Minibinder mutations against a Stenotrophomonas fimbrial protein

The target is a fimbrial protein from Stenotrophomonas.

Target sequence: MPTPGSTAKEKPVAVRLSCGTDAPRAQITLTDAGDPTNSGSQLTPTADSDAKGVRVQLLQAGSEVNFGRIWDFEPGVGGTHDIAFTARYIRTSEALVPGLIKGEAVLNVDYW

Starting binder sequence: HNYARLKLLVVGRMNPDGSLPGLVAFFRPLSVRNPNGPLTVEPVAPKATSEDEAELLEEAEEAEAAEEEEQ

Modelled complex:
Amino acid sequence: MPTPGSTAKEKPVAVRLSCGTDAPRAQITLTDAGDPTNSGSQLTPTADSDAKGVRVQLLQAGSEVNFGRIWDFEPGVGGTHDIAFTARYIRTSEALVPGLIKGEAVLNVDYW
Amino acid sequence: HNYARLKLLVVGRMNPDGSLPGLVAFFRPLSVRNPNGPLTVEPVAPKATSEDEAELLEEAEEAEAAEEEEQ
Repeated sequence: MPTPGSTAKEKPVAVRLSCGTDAPRAQITLTDAGDPTNSGSQLTPTADSDAKGVRVQLLQAGSEVNFGRIWDFEPGVGGTHDIAFTARYIRTSEALVPGLIKGEAVLNVDYW
Repeated sequence: HNYARLKLLVVGRMNPDGSLPGLVAFFRPLSVRNPNGPLTVEPVAPKATSEDEAELLEEAEEAEAAEEEEQ
């Protein structure tokens, strides 16, 4: 990963909604816990992160997420449904410093 | 009004030689309010696909458990 914008090591992560027979209706927001004004897709490193030059980026369905954006989740059927993301490393423009790379986000699911 | 709030933790490491083992990522519940329905929201169990990932996951889960004692 020598070039800013390069990515590596995609890892899926998800939550599962279990709805019985009723189809769920939800509004979902993903936010950067380290910076509530961040509207991008790269997590702010936590205070205990040591590394520089690489961050964690989040994707949904192959596209970069937008922290702070609310979106609707209405699958139309009951049962079990996953809200899934992909995490990956992304190279920034800072000089590389090895170490811990840690990011935190909050997922908010409002449903009815 | 129902909601679930979960923390997503993503942990990786860049080795001194610049190599990057695989990431680990998982959700844990923060708060749930469900007065009117049977809908549940739960984390999908994280998977580690290498020894390096398994070590990172164990360390991350232990750190999160320690934080829960203080909350």

All structures and binding outcomes here come from computation, and none has been measured.

1. What happens when the starting binder takes L23W and E42W? Result: It is predicted to bind worse, so the start remains the current lead. Trp42 keeps its backbone hydrogen bond to target Arg16. In a loop, Trp23 adds contacts with target Lys9, Lys11 and Val56, but binder Arg13 and Pro21 lose their hydrogen bonds to target Tyr89. The large ring may crowd its neighbours.

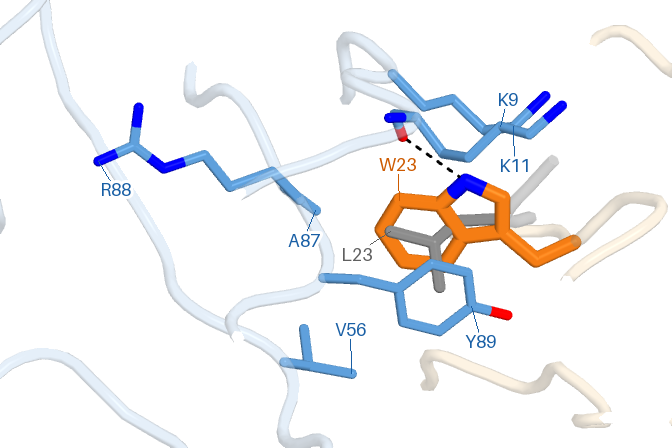
L23W is shown with target Lys9, Lys11, Val56 and Tyr89, the old side chain in gray, the new in orange and the target in blue. Each close-up shows one of several predicted models, with close polar atoms joined by dashes; the text counts only contacts that most of the models share.

2. How do P21V and F26Q fare? Result: The predicted effect is negative, and both are dropped. Loop residue 21 still hydrogen-bonds to target Tyr89 through its backbone, and strand residue 26 still only grazes target Val13. Binder Met14 loses touch with target Val54, but the contacts offer little explanation.

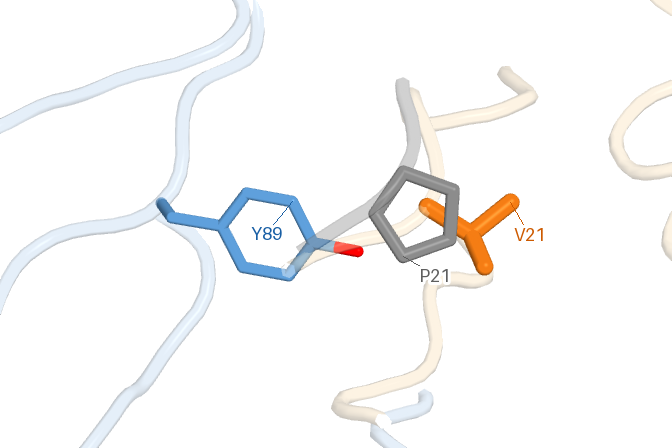
P21V is shown beside target Tyr89.

3. What about two loop mutations, L39M and T49D? Result: This design is predicted to bind better and becomes the current lead. Met39 keeps leucine's packing against target Leu17, Cys19, Pro24 and Tyr111, though not the Ser18 contact or the hydrogen bond to Tyr111. Threonine hardly reached target Lys11, whereas the negatively charged Asp49 forms a salt bridge with it. Either mutation could be responsible.

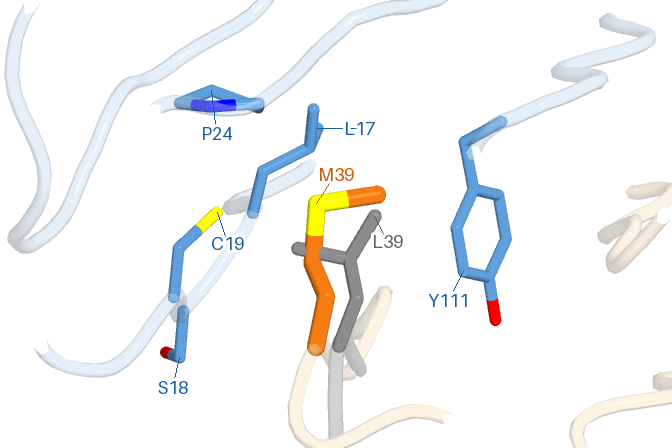
L39M is shown with target Leu17, Ser18, Cys19, Pro24 and Tyr111.

4. How does the current lead respond to Y3F, K7V and F27A? Result: Predicted binding is worse, so the lead stands. On the binder's first strand, Phe3 still rests against target Asp110, but Val7 cannot keep lysine's salt bridge to target Glu104. On the second, Ala27 gives up the ring's packing against target Val13, Ala14, Val15, Phe85 and Leu107, probably leaving a hydrophobic gap.

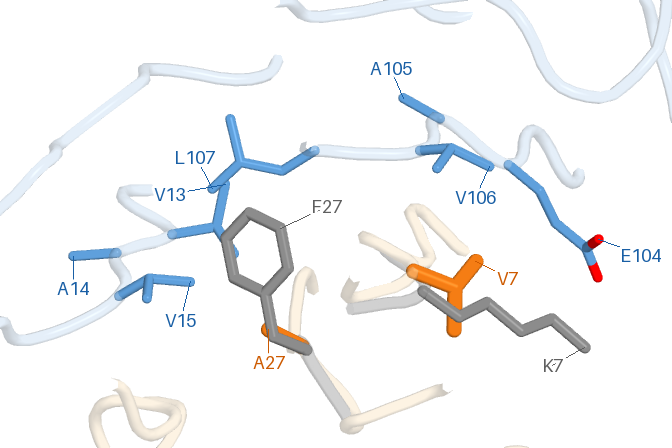
F27A and K7V are shown with target Val13, Ala14, Val15, Glu104 and Leu107.

5. What do L8I and V10K do on the first strand? Result: The predicted effect is strongly negative, and neither is kept. Both backbones stay paired with the target, but Ile8 loses target Leu58. Lys10 adds target Leu43 and Leu58 to valine's partners, Val56 and Ala87. Burying a charge among such nonpolar residues is likely to be costly.

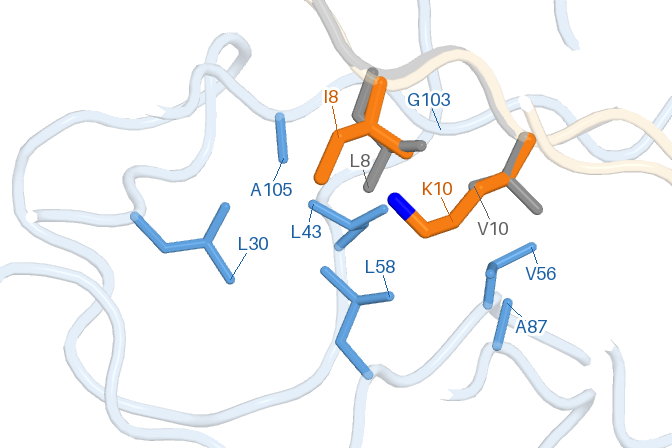
V10K and L8I are shown with target Leu43, Val56, Leu58, Ala87 and Ala105.

6. What follows from A4V, L8T and V44R? Result: The design is predicted to bind worse and is set aside. Val4 keeps its backbone bond to target Val109. The smaller, polar Thr8 loses target Val13 and Leu58. Loop residue Arg44 retains valine's contacts but brings a positive charge close to target Arg16. Lost packing and repulsion may both contribute.

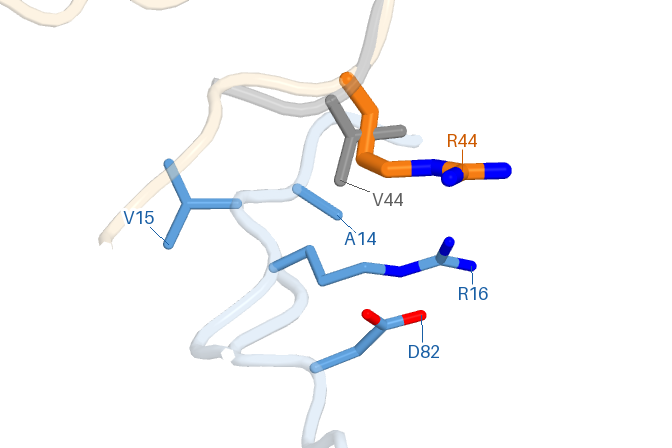
V44R is shown with target Ala14, Val15, Arg16 and Asp82.

7. How do V10E, R13K and F27E compare with the current lead? Result: Predicted binding worsens, leaving the lead unchanged. Lys13 preserves the backbone hydrogen bond to target Tyr89. Glu10 trades target Ala87 for Leu58, and Glu27 loses the ring's packing. Both carboxylates face nonpolar surface, which probably repays little of the cost of shedding water.

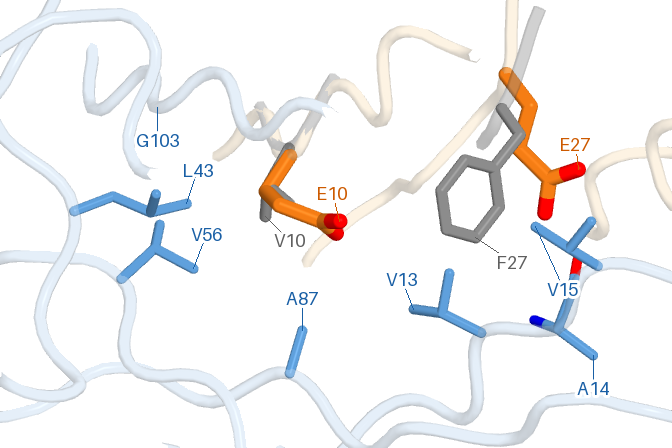
V10E and F27E are shown with target Val13, Val15, Val56 and Ala87.

8. What is the effect of L9V with E70A? Result: The predicted effect is positive, making this the current lead. Leu9 lay against target Lys102 and Glu104, while Val9 only brushes Lys102 and Gly103. Helix position 70 has no lasting target contact either way. Binder Glu64 gains a salt bridge to target Lys102, perhaps given room by the shorter valine, though the two mutations are not separated.

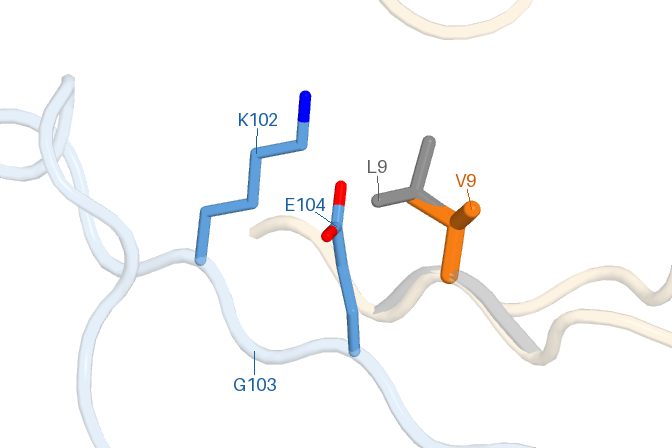
L9V is shown with target Lys102, Gly103 and Glu104.

9. What happens with L8V, V10L and F27Y? Result: The design is predicted to bind much worse and is discarded. Val8 exchanges target Val13, Leu58 and Ala105 for Phe85, while Leu10 keeps valine's partners. Tyr27 hydrogen-bonds to the backbone of target Ala14 but retains only Val13 from phenylalanine's packing. This groove appears sensitive to shape, even among similar side chains.

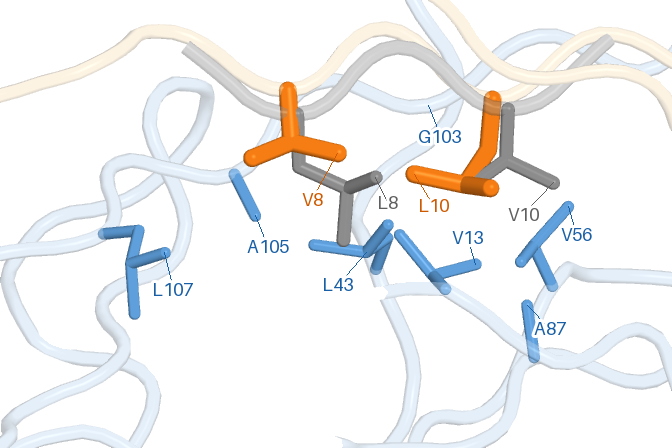
V10L and L8V are shown with target Val13, Val56, Ala87 and Ala105.

10. How does the pair A4E and L20I perform? Result: Its predicted effect is negative, so the current lead holds. Strand residue Glu4 adds a contact with target Tyr111, and loop residue Ile20 adds target Lys9 to Met1 and Tyr89. However, binder Leu6 loses target Val15 and binder Asn34 loses Tyr111, suggesting that the new contacts displace existing ones.

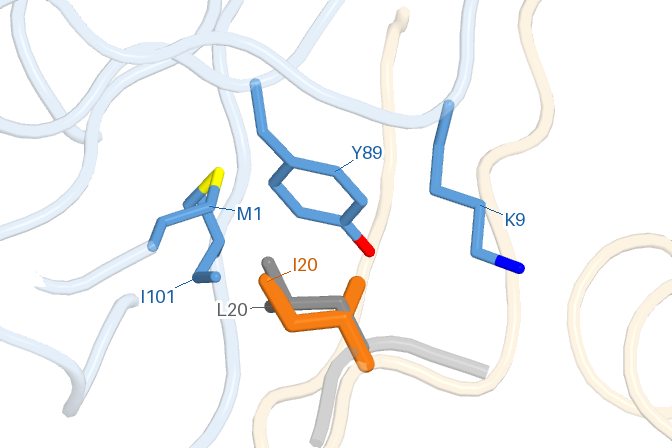
L20I is shown with target Met1, Lys9, Tyr89 and Ile101.

11. What comes of A4S, V9T and A25I? Result: Predicted binding is far worse, and none is carried forward. Ser4 stays bonded to target Val109, Thr9 meets target Lys102, and Ile25 on the second strand reaches target Lys11 as well as Val13. Meanwhile, binder Leu6 loses target Val15 and binder Leu8 loses Val13 and Leu58, so the hydrophobic core of the interface may have loosened.

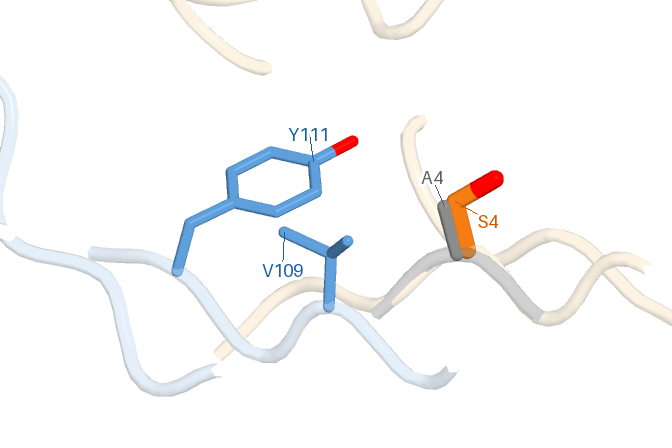
A4S is shown with target Val109 and Tyr111.

12. What do G22P and L30I bring? Result: The design is predicted to bind worse, and the lead stays. Ile30 touches target Val106 just as leucine did. In the loop, Pro22 loses glycine's backbone hydrogen bond to target Tyr89, and binder Pro21 forms one instead. Proline is rigid and has no backbone NH, which may not suit this turn.

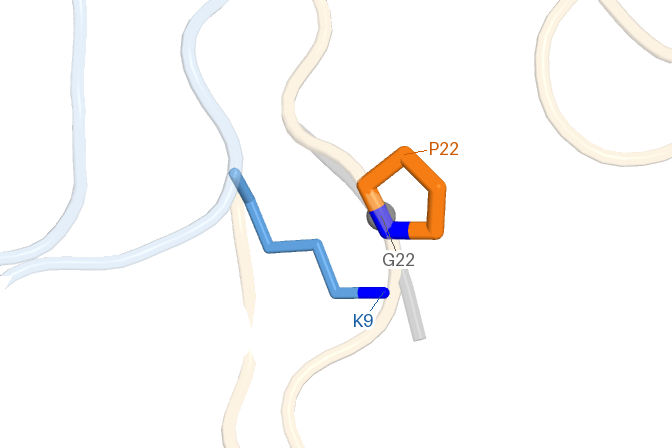
G22P is shown beside target Lys9.

13. How do R33H, P38K and T40I turn out? Result: They give a design predicted to bind better, which becomes the current lead. His33, like arginine, scarcely meets target Tyr111. Loop residue Lys38 keeps proline's packing on target Trp112 and adds a hydrogen bond to its backbone. Ile40 preserves the strand pairing with target Ser18. The new bond may help, as may isoleucine's preference for strands, but neither is tested alone.

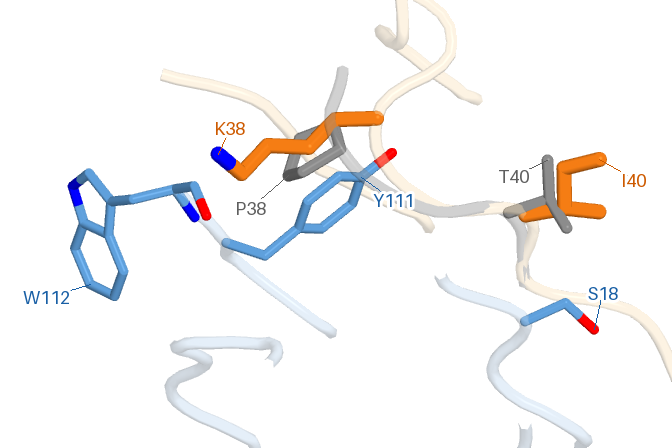
P38K and T40I are shown with target Ser18, Tyr111 and Trp112.

14. What happens with R13Y and M39H? Result: The predicted effect is negative, so both are dropped. Tyr13 adds packing on target Gly99 and Leu100, and His39 adds target Asp22, Pro24 and a hydrogen bond to the Trp112 backbone. Yet binder Val41 loses target Val15 and Leu17, and that hydrophobic packing may matter more than the gains.

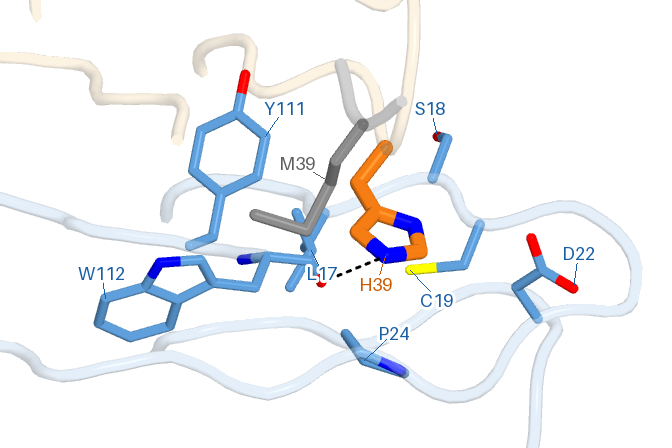
M39H is shown with target Leu17, Cys19, Asp22, Pro24, Tyr111 and Trp112.

15. How does the current lead take N2D, L30S and M39L? Result: It is predicted to bind much worse with them, and none is kept. Asp2 maintains its contacts with target Tyr111, but the small, polar Ser30 loses target Val106. Leu39 loses target Cys19 and the hydrogen bond to Tyr111, while binder Asn34 and Lys38 lose contacts with target Tyr111 and Trp112, respectively. Several losses may add up.

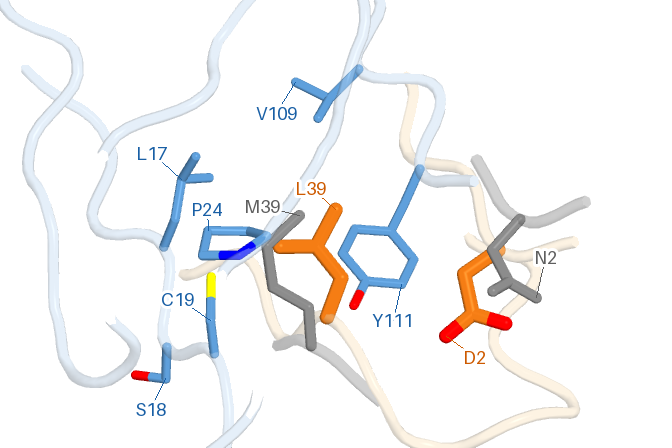
M39L and N2D are shown with target Leu17, Cys19, Val109 and Tyr111.

16. What do L8Y and L23M do? Result: The predicted effect is strongly negative, and the current lead remains. Tyr8 keeps leucine's partners and adds target Phe85, while Met23 swaps target Lys11 for Lys9. Binder Leu6 and Val41 both lose target Val15. The bulky ring and its hydroxyl may fit this nonpolar pocket poorly.

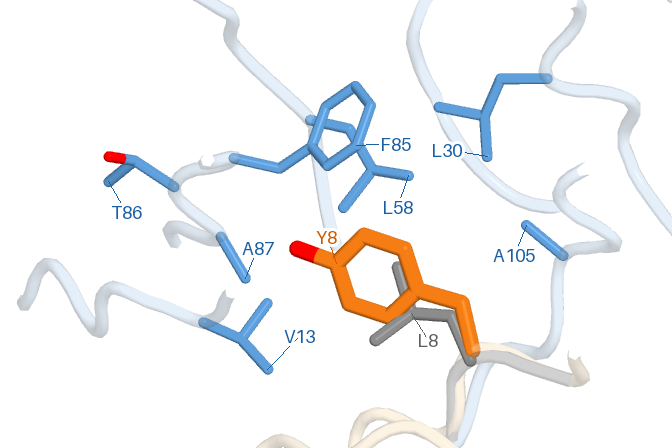
L8Y is shown with target Val13, Leu58, Phe85 and Ala105.

The best design overall is design 13, which carries L9V, R33H, P38K, L39M, T40I, T49D and E70A and is predicted to bind far better than the start.

Final binder sequence: HNYARLKLVVVGRMNPDGSLPGLVAFFRPLSVHNPNGKMIVEPVAPKADSEDEAELLEEAEEAEAAEEEAQ

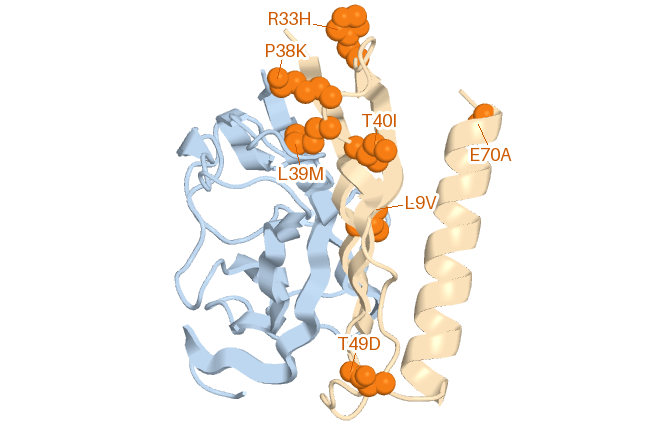
The final complex has the target in pale blue, the binder in pale orange and the side chains that differ from the start as orange spheres.

What does this target want from a binder? The predictions favor a strand, binder residues 2 to 14, whose backbone pairs with the target from Tyr111 to Gly99, and another pairing between binder residues 40 to 44 and target Ser18 to Ala14. The modelled interface rests on closely fitting hydrophobic side chains at binder Leu6, Leu8, Val10, Met14, Leu23, Phe27, Leu30, Met39 and Val41. Every design that alters Leu8, Val10 or Phe27 is predicted to bind worse, although each carries other mutations too.

At the edges, the predictions favor complementary charges: binder Lys7 with target Glu104, binder Asp49 and Glu53 with target Lys11, and binder Glu64 with target Lys102. They also favor binder Lys38 bonding to target Trp112, a modest valine at position 9 and glycine at 22. They disfavor charges in the nonpolar groove, a positive charge beside target Arg16, and larger side chains that gain contacts while unsettling the packing around them.